# Nanobody mutations against a Pseudomonas acyl carrier protein

A tyrosine near the start of a helix, with acidic residues on either side, is the landmark of this site on a Pseudomonas acyl carrier protein. Every structure and binding outcome below comes from computation, and nothing was measured.

Target sequence: MDNEALRNKLNVMIAEQLGISEQEVSRGYGGYGHTLENLGADEYDIISLLMALSGEFGISISDEDAQTLDTPKAIYEYILKQTKG

Starting nanobody: QVQLVESGGGLVQAGGSLRLSCAASGASSSIYIMTWFRQAPGKEREFVAAVNIPSGLSTYLPSVKGRFTISRDNAKNTVYLQMSSLKPEDTAVYYCGGLSPSHRRRFTQPDYWGQGTQVTVSS

The two are predicted to dock like this:
């Protein structure tokens, strides 16, 4: 899966899990502080999202790493590192 | 101490349906997320679905979305997984899980697990 396809798939998953548009998720990749919380997620929404991502991409996410995954950009970079590196 | 007991598994033909149940007992009021995971032979246990108890929001593995529905009956402390349009690749032991709010455990794995119920989908 190339980087654009990964990003698109991630955006679909975040949008569906949070009940927001993919366009709104895409804005969260800007340098402006668009956290998952600012996009409307509570902590349990974030936990559920990370479980779904773990299953979809076949990766394991430690509790320490999960605490850094608070924006769409952070999640994208993490998955890229775990699946390609 | 929390106990989770799954039921409703079995053998079904492809395209068929099953409803799994997970009954929670004991100190289950501390559980904020109820989940289903599954494990096929030779594979790691994988997330299937979750319901966020405070919000009611349901979360799904993309490959099952639209075919599986997680729901709950709070009066019975029971969570269901309605599975339809079943495929041979859905064959697995299905585990119910529960998460309590914990700083160190809130992101990665359930705190409590059931014993599992076998689902077998024949072609």
């Amino acid at each position: 899966m190339d980087n654009e396809a990964l990003r698109n798939k991630l955006n679909v998953m975040i949008a569906e899990q949070l009940g927001i548009s993919e366009q709104e998720v895409s804005r969260g990749y800007g340098g402006y502080g668009h956290t998952l919380e600012n996009l409307g997620a509570d902590e349990y929404d974030i936990i559920s999202l990370l479980m779904a991502l773990s299953g979809e991409f076949g990766i394991s996410i430690s509790d320490e790493d999960a605490q850094t995954l608070d924006t769409p950009k952070a999640i994208y970079e993490y998955i890229l590192k775990q699946t390609k590196g | 101490q929390v106990q989770l007991v799954e039921s409703g598994g079995g053998l079904v033909q492809a395209g068929g349906s099953l409803r799994l149940s997970c009954a929670a007992s004991g100190a289950s009021s501390s559980i904020y997320i109820m989940t289903w995971f599954r494990q096929a032979p030779g594979k790691e246990r994988e997330f299937v679905a979750a319901v966020n108890i405070p919000s009611g929001l349901s979360t799904y593995l993309p490959s099952v979305k639209g075919r599986f529905t997680i729901s709950r009956d709070n009066a019975k402390n029971t969570v269901y997984l309605q599975m339809s349009s079943l495929k041979p690749e859905d064959t697995a032991v299905y585990y119910c899980g529960g998460l309590s709010p914990s700083h160190r455990r809130r992101f990665t794995q359930p705190d409590y697990w059931g014993q599992g119920t076998q689902v077998t989908v024949s072609s």

Residues are numbered sequentially along each chain, not by an antibody scheme. All mutations were in the binder, and each step was compared with the working design, meaning the best one up to that point.

## The helix face around the target's Ile47

Step 1 changed isoleucine 33 to phenylalanine in CDR1, leucine 57 to serine in CDR2 and threonine 108 to isoleucine in CDR3. The starting nanobody had no reliable pose, so there were no earlier contacts to compare. Predicted binding went up sharply, and this became the working design.

Phe33 lay against the target's Tyr44, Ile47 and Met51, while Ser57 made no consistent contact. Ile108 packed on the target's Ile47, Leu50, Ile61 and Ala66, and its backbone hydrogen-bonded to Asp63. Covering this greasy surface probably helped, though the step could not separate the three mutations.

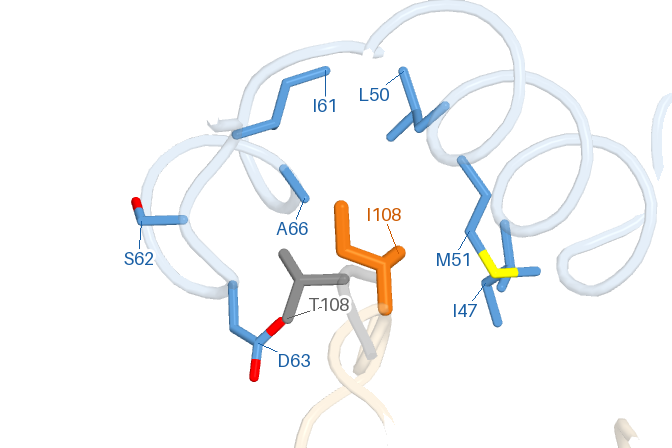
Threonine 108 to isoleucine near the target's Ile47, Leu50 and Ile61, with the old side chain in gray, the new one in orange and target residues in blue. Each close-up shows one of several predicted models, with close polar atoms joined by dashes; the text follows the consensus of the predictions, so the two can differ.

Step 2 changed leucine 99 to glutamine in CDR3, where the leucine had only grazed the target's Ile47. The variant showed much poorer predicted binding and was dropped. Gln99 brushed the target's Ile47 and Met51, so the contacts explained little. A polar amide may have been costly beside these nonpolar side chains.

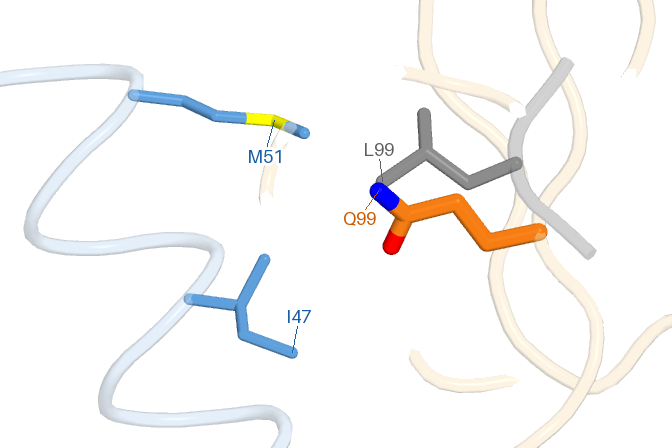
Leucine 99 to glutamine, with the target's Ile47 and Met51.

Step 3 changed phenylalanine 33 to tyrosine, adding a hydroxyl to the ring that rested on the target's Tyr44, Ile47 and Met51. Modelled binding strength seemed far lower than for the working design, so Phe33 stayed.

Tyr33 hydrogen-bonded to the target's Ser48 but left Tyr44. The binder's Thr35 also lost the target's Met51, and its Thr59 lost a hydrogen bond to the target's Gln17. Accommodating the hydroxyl apparently cost more than the new bond repaid.

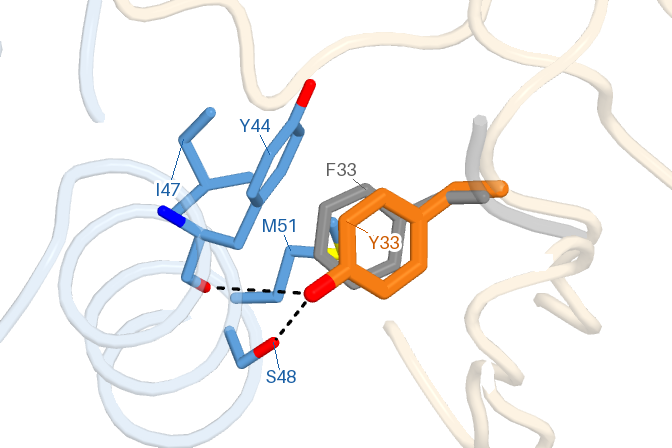
Phenylalanine 33 to tyrosine, with the target's Tyr44, Ile47, Ser48 and Met51.

Step 4 changed tyrosine 32 to valine, at a CDR1 position that packed on the target's Tyr44. Our model estimated that this boosted binding, and it was carried forward.

Val32 still touched the target's Tyr44. In CDR3, Phe107 moved from the target's Asp63 onto Tyr44 and Ile47, and the binder's Arg106 gained a hydrogen bond to the backbone of the target's Gln67. The smaller side chain may have given CDR3 room to settle.

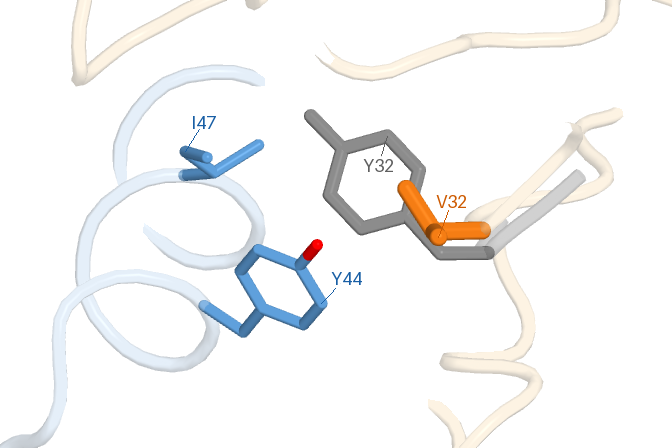
Tyrosine 32 to valine, with the target's Tyr44 and Ile47.

Step 5 changed phenylalanine 33 back to isoleucine, serine 58 to threonine and phenylalanine 107 to valine. Phe33 had covered the target's Tyr44, Ile47 and Met51, Phe107 had shared Tyr44 and Ile47, and Ser58 in CDR2 had no regular partner. After these mutations the binder was predicted to bind tighter, and all three entered the working design.

Ile33 kept the target's Tyr44 and Ile47, while Thr58 skimmed Gln17 and Val107 skimmed Ile47 and Asp63. The binder's Arg106 lost its bonds to the target backbone at Gln67 and Leu69, but its Asn52 gained hydrogen bonds to the target's Asp42 and Asp45. Removing bulk perhaps let CDR2 seat better, though no single mutation could be credited.

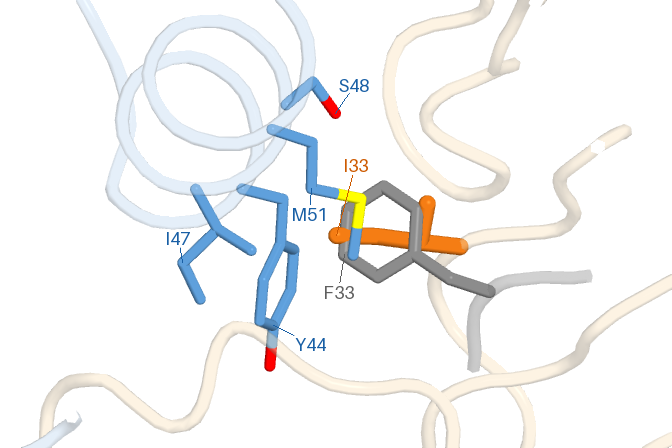
Phenylalanine 33 to isoleucine, with the target's Tyr44, Ile47, Ser48 and Met51.

Step 6 changed leucine 99 to glycine, removing a side chain in light contact with the target's Ile47 and Met51. Predicted binding trailed that of the working design by a wide margin, and the leucine stayed.

Gly99 made no steady contact, and the binder's Ile108 came off the target's Ile47. Taken with the glutamine result, this suggested that Leu99 supplied nonpolar bulk that supported CDR3.

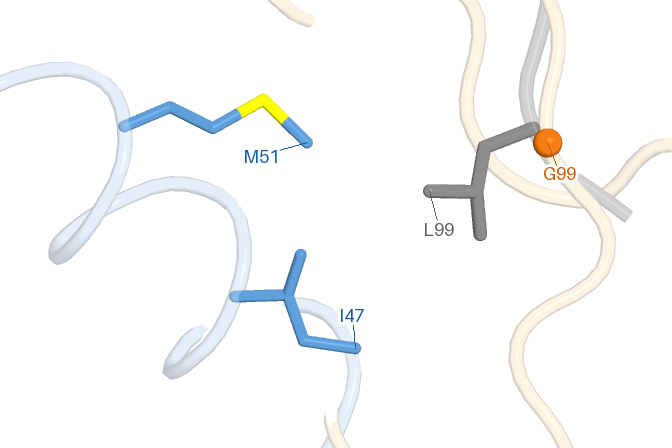
Leucine 99 to glycine, with the target's Ile47 and Met51.

Step 7 changed isoleucine 108 to leucine, where the isoleucine sat on the target's Ile47, Leu50 and Ile61. Predicted binding stayed about level, and the mutation was not adopted.

Leu108 packed on the target's Ser60, Ile61 and Ser62. The binder's Arg106 lost its salt bridge to the target's Glu43, and its neighbour Arg105 took over the packing on Ile46 and Ile47. A similarly sized aliphatic residue seemed to allow a different but comparable loop arrangement.

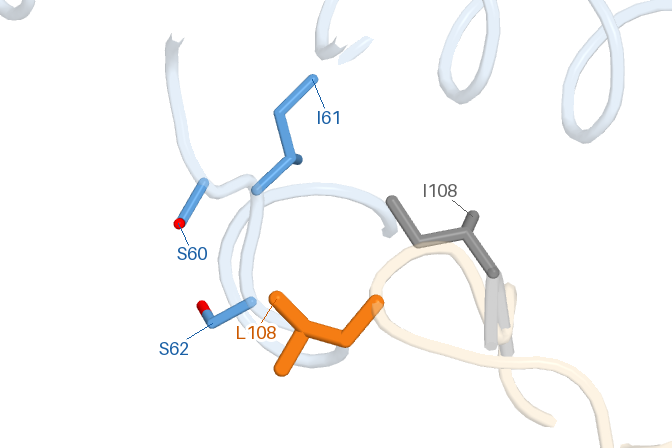
Isoleucine 108 to leucine near the target's Ser60, Ile61 and Ser62, with the earlier binder overlaid on the new pose.

## The target's Tyr44 and its neighbouring aspartates

Step 8 changed valine 32 to isoleucine, asparagine 52 to tyrosine and serine 55 to asparagine. Val32 and Asn52 had packed on the target's Tyr44, and Asn52 had bonded to Asp42 and Asp45, which Ser55 in CDR2 lightly touched. The variant showed far poorer predicted binding and was set aside.

Tyr52 kept the target's Tyr44 but neither hydrogen bond, and Ile32 and Asn55 had no stable contacts. Losing the aspartate bonds was a plausible cause, though it was not isolated here.

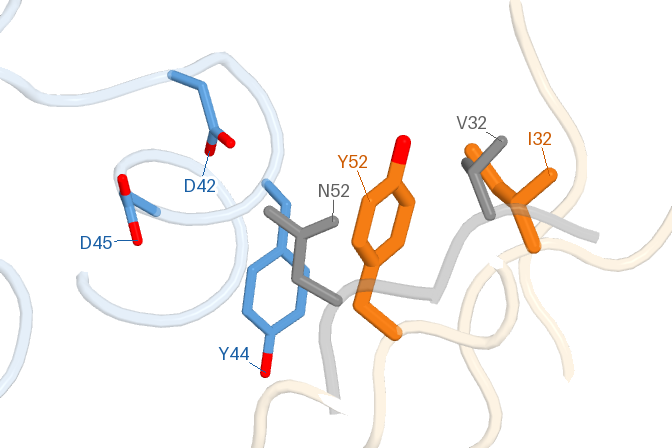
Asparagine 52 to tyrosine and valine 32 to isoleucine, with the target's Asp42, Tyr44 and Asp45.

Step 9 changed asparagine 52 to methionine, serine 55 to leucine and arginine 105 to lysine. Asn52 and Ser55 had faced the target's Asp42 and Asp45, while Arg105 had no steady partner. Computed binding strength seemed well below that of the working design, and nothing was kept.

Met52 packed on the target's Tyr44, Leu55 made no lasting contact, and Lys105 grazed the target's Gln67. Neither new CDR2 side chain could donate a hydrogen bond to a carboxylate, which probably contributed.

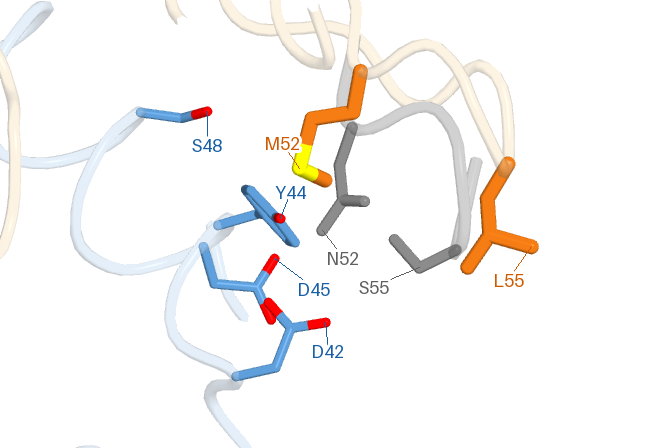
Asparagine 52 to methionine and serine 55 to leucine, with the target's Asp42, Tyr44, Asp45 and Ser48.

Step 10 changed valine 32 to proline, proline 101 to asparagine and isoleucine 108 to phenylalanine. Val32 had packed on the target's Tyr44, Pro101 in CDR3 had brushed it, and Ile108 had covered Ile47, Leu50 and Ile61. Our model estimated that the set greatly diminished binding, so it was discarded.

The pose shifted. Pro32 and Asn101 stayed near the target's Tyr44, but Phe108 moved to the target's Ser54, and the binder's Asn52 lost the target's Asp42 and Tyr44. The ring may have been too large, although moving prolines could also have reshaped the loops.

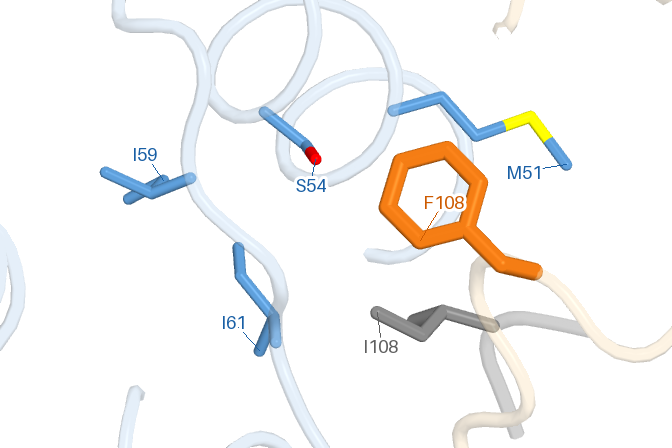
Isoleucine 108 to phenylalanine near the target's Met51, Ser54, Ile59 and Ile61, with the earlier binder overlaid on the new pose.

Step 11 changed asparagine 52 to histidine, alone, at the position linking the target's Asp42, Tyr44 and Asp45. Afterwards the binder was expected to bind much more loosely, and Asn52 was retained.

His52 touched the target's Tyr44 but bonded to neither aspartate, and the binder's Pro54 slipped off Tyr44. Histidine can donate hydrogen bonds, so polarity alone seemed insufficient. The compact amide of asparagine probably had the geometry to reach both carboxylates.

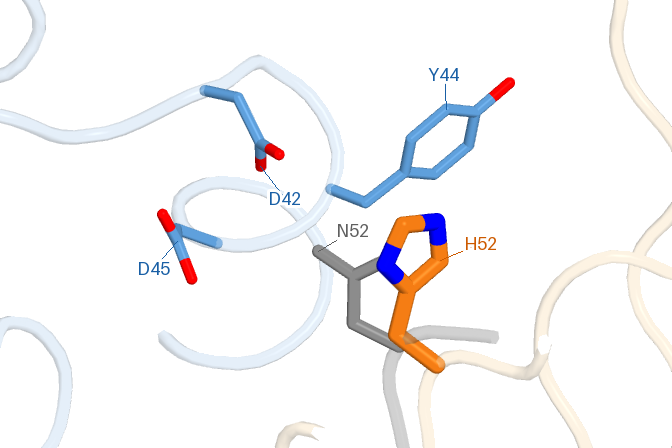
Asparagine 52 to histidine, with the target's Asp42, Tyr44 and Asp45.

Step 12 changed isoleucine 33 to tyrosine, where the isoleucine packed on the target's Tyr44 and Ile47. Predicted binding fell far behind that of the working design, and Ile33 stayed.

Tyr33 held the target's Tyr44 and again bonded to Ser48, but lost Ile47, while the binder's Pro54 lost Tyr44. As in step 3, the hydroxyl seemed to gain its bond at the expense of nonpolar packing.

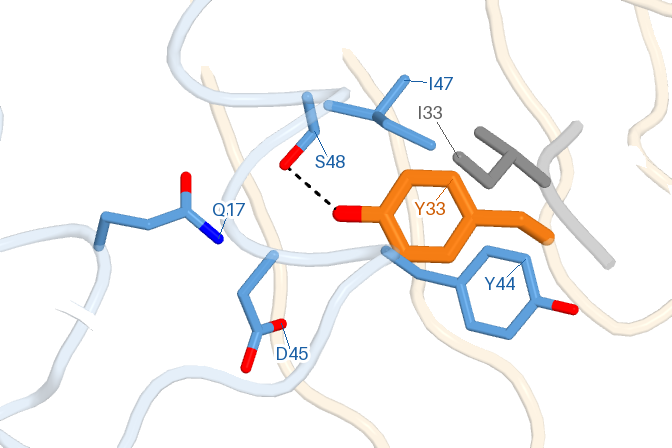
Isoleucine 33 to tyrosine, with the target's Gln17, Tyr44, Asp45, Ile47 and Ser48.

Step 13 changed valine 32 to aspartate, isoleucine 33 to phenylalanine and asparagine 52 to leucine. All three had touched the target's Tyr44, with Ile33 also on Ile47 and Asn52 bonded to the aspartates. Predicted binding went down steeply, and the set was dropped.

All three replacements still reached the target's Tyr44, and Phe33 added Met51, but Leu52 made no hydrogen bonds. That loss, or placing Asp32 near an already acidic surface, could have been responsible.

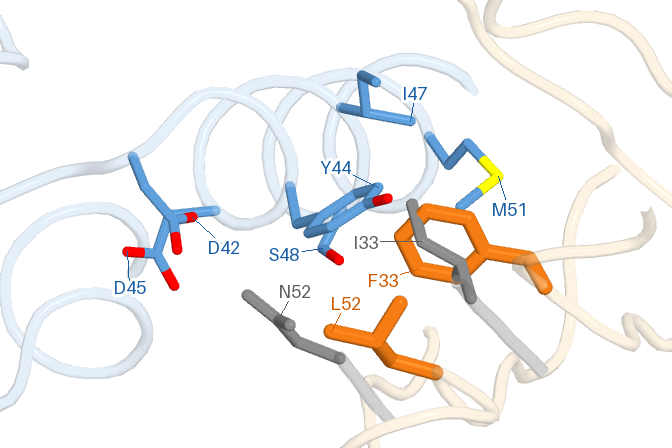
Isoleucine 33 to phenylalanine and asparagine 52 to leucine, with the target's Asp42, Tyr44, Asp45, Ile47, Ser48 and Met51.

## CDR3 between the target's Glu43 and Asp70

Step 14 changed arginine 105 to leucine, at a position without a consistent target contact. The variant showed essentially unchanged predicted binding and was not carried forward. Leu105 only brushed the target's Gln67. This charge apparently added little from the edge of the interface, even against an acidic target.

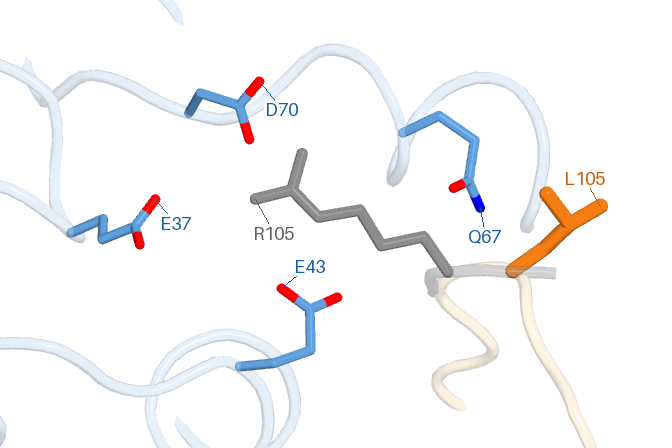
Arginine 105 to leucine, with the target's Glu37, Glu43, Gln67 and Asp70.

Step 15 changed arginine 106 to phenylalanine. The arginine had formed salt bridges with the target's Glu43 and Asp70, packed on Ile46, Ile47 and Ala66, and bonded to the Ala66 backbone. Modelled binding strength seemed lower than for the working design, so Arg106 stayed.

Phe106 packed on the target's Glu43, Ile46, Ala66, Gln67 and Asp70 but could not pair with the charges. Its packing, along with a new salt bridge from the binder's Arg105 to the target's Glu37, may have softened the loss.

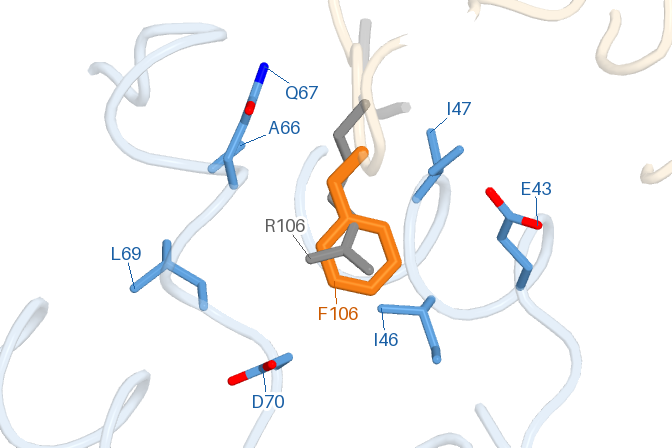
Arginine 106 to phenylalanine, with the target's Glu43, Ile46, Ala66, Gln67 and Asp70.

Step 16 changed isoleucine 33 to glutamate, isoleucine 108 to leucine and proline 110 to glycine. Ile33 had covered the target's Tyr44 and Ile47, Ile108 its Ile47, Leu50 and Ile61, and Pro110 its Met51. Our model estimated that binding was severely diminished, and the variant was discarded.

No dependable pose remained. Since Leu108 alone had been tolerated, suspicion fell on a charge at the nonpolar position 33, a more flexible CDR3 from Gly110, or the combination.

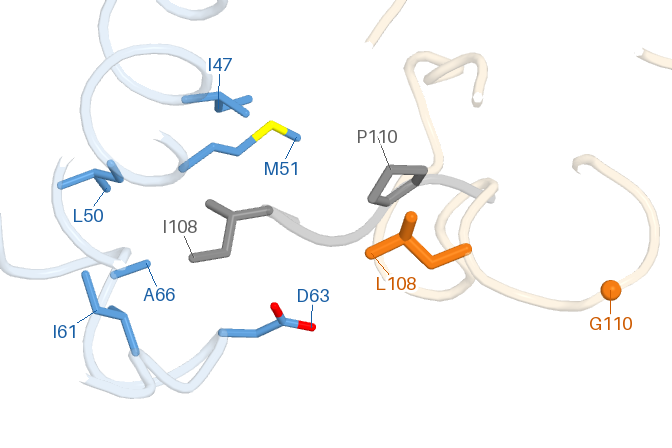
Isoleucine 108 to leucine and proline 110 to glycine, overlaid on the earlier design's pose near the target's Ile47, Leu50, Met51 and Ile61.

Step 17 changed isoleucine 108 back to threonine, in the patch formed by the target's Ile47, Leu50 and Ile61. After this reversion the binder was predicted to bind far more loosely, and Ile108 was kept.

Thr108 made only glancing contact with the target's Ser60 and Ile61, and the binder's Arg106 lost the target's Glu43, Ile46 and Ile47. Leucine had displaced Arg106 similarly without a penalty, so the likelier cause was threonine's smaller, more polar side chain. This also supported a real role for Ile108 in step 1.

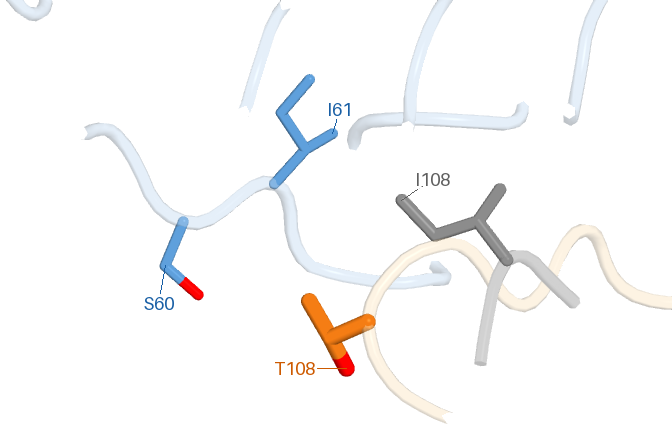
Isoleucine 108 to threonine near the target's Ser60 and Ile61, with the earlier binder overlaid on the new pose.

Step 18 changed valine 32 to serine, asparagine 52 to tyrosine and arginine 106 to histidine. Val32 had touched the target's Tyr44, Asn52 had bonded to Asp42 and Asp45, and Arg106 had bridged Glu43 and Asp70. Predicted binding trailed that of the working design, and the set was not kept.

Ser32 lost contact, and Tyr52 kept only the target's Tyr44. His106 hydrogen-bonded to the target's Glu43 and packed on Ile46, Ala66 and Gln67, without salt bridges. The missing bonds to acidic residues probably hurt, but the contacts did not explain why this drop was milder than for other Asn52 replacements.

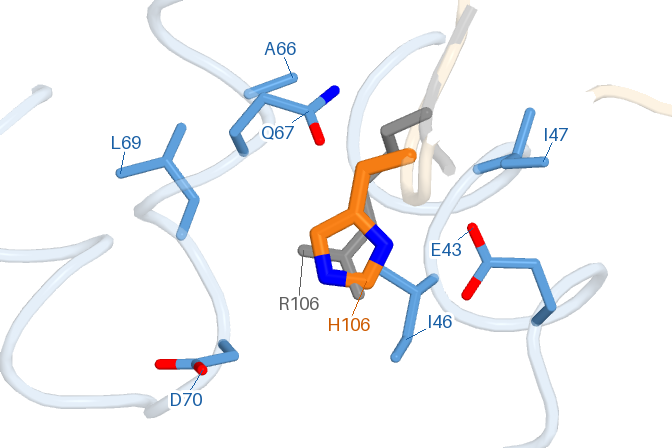
Arginine 106 to histidine, with the target's Glu43, Ile46, Ala66, Gln67 and Asp70.

## The whole interface

The best design overall came from step 5, with a confidently modelled interface and far better predicted binding than the start. It carried Val32, Ser57, Thr58, Val107 and Ile108, with position 33 back at isoleucine.

Final nanobody: QVQLVESGGGLVQAGGSLRLSCAASGASSSIVIMTWFRQAPGKEREFVAAVNIPSGSTTYLPSVKGRFTISRDNAKNTVYLQMSSLKPEDTAVYYCGGLSPSHRRRVIQPDYWGQGTQVTVSS

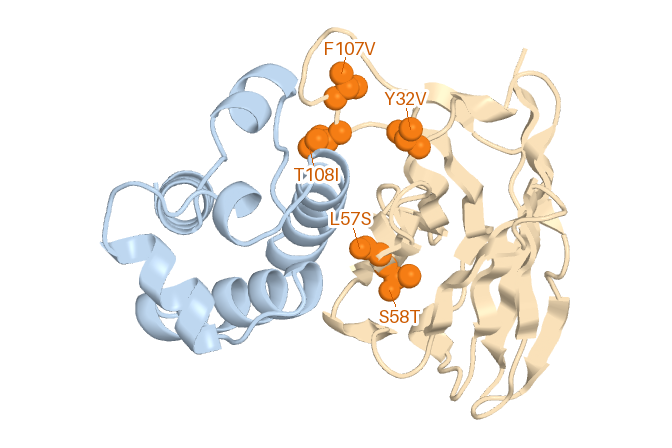
The final complex, with the target in pale blue, the binder in pale orange and side chains that differ from the start as orange spheres.

The predictions favored compact nonpolar residues over the target's Tyr44, Ile47, Leu50 and Ile61: valine at binder position 32, isoleucine at 33, and isoleucine or leucine at 108, with Leu99 alongside. For the surrounding acidic residues, they favored Asn52 against the target's Asp42 and Asp45, and Arg106 against its Glu43 and Asp70. The binder's Thr35, Phe47 and Pro110 covered the target's Met51, and its Thr59 bonded to the target's Gln17, though none of these was tested alone.

On the binder, the predictions argued against tyrosine at 33, glutamine or glycine at 99, threonine at 108 and every replacement tried at 52 or 106. Position 105 looked open to change. Overall, they favored close aliphatic packing on the helix face, with polar and positive groups placed where they could reach a specific carboxylate.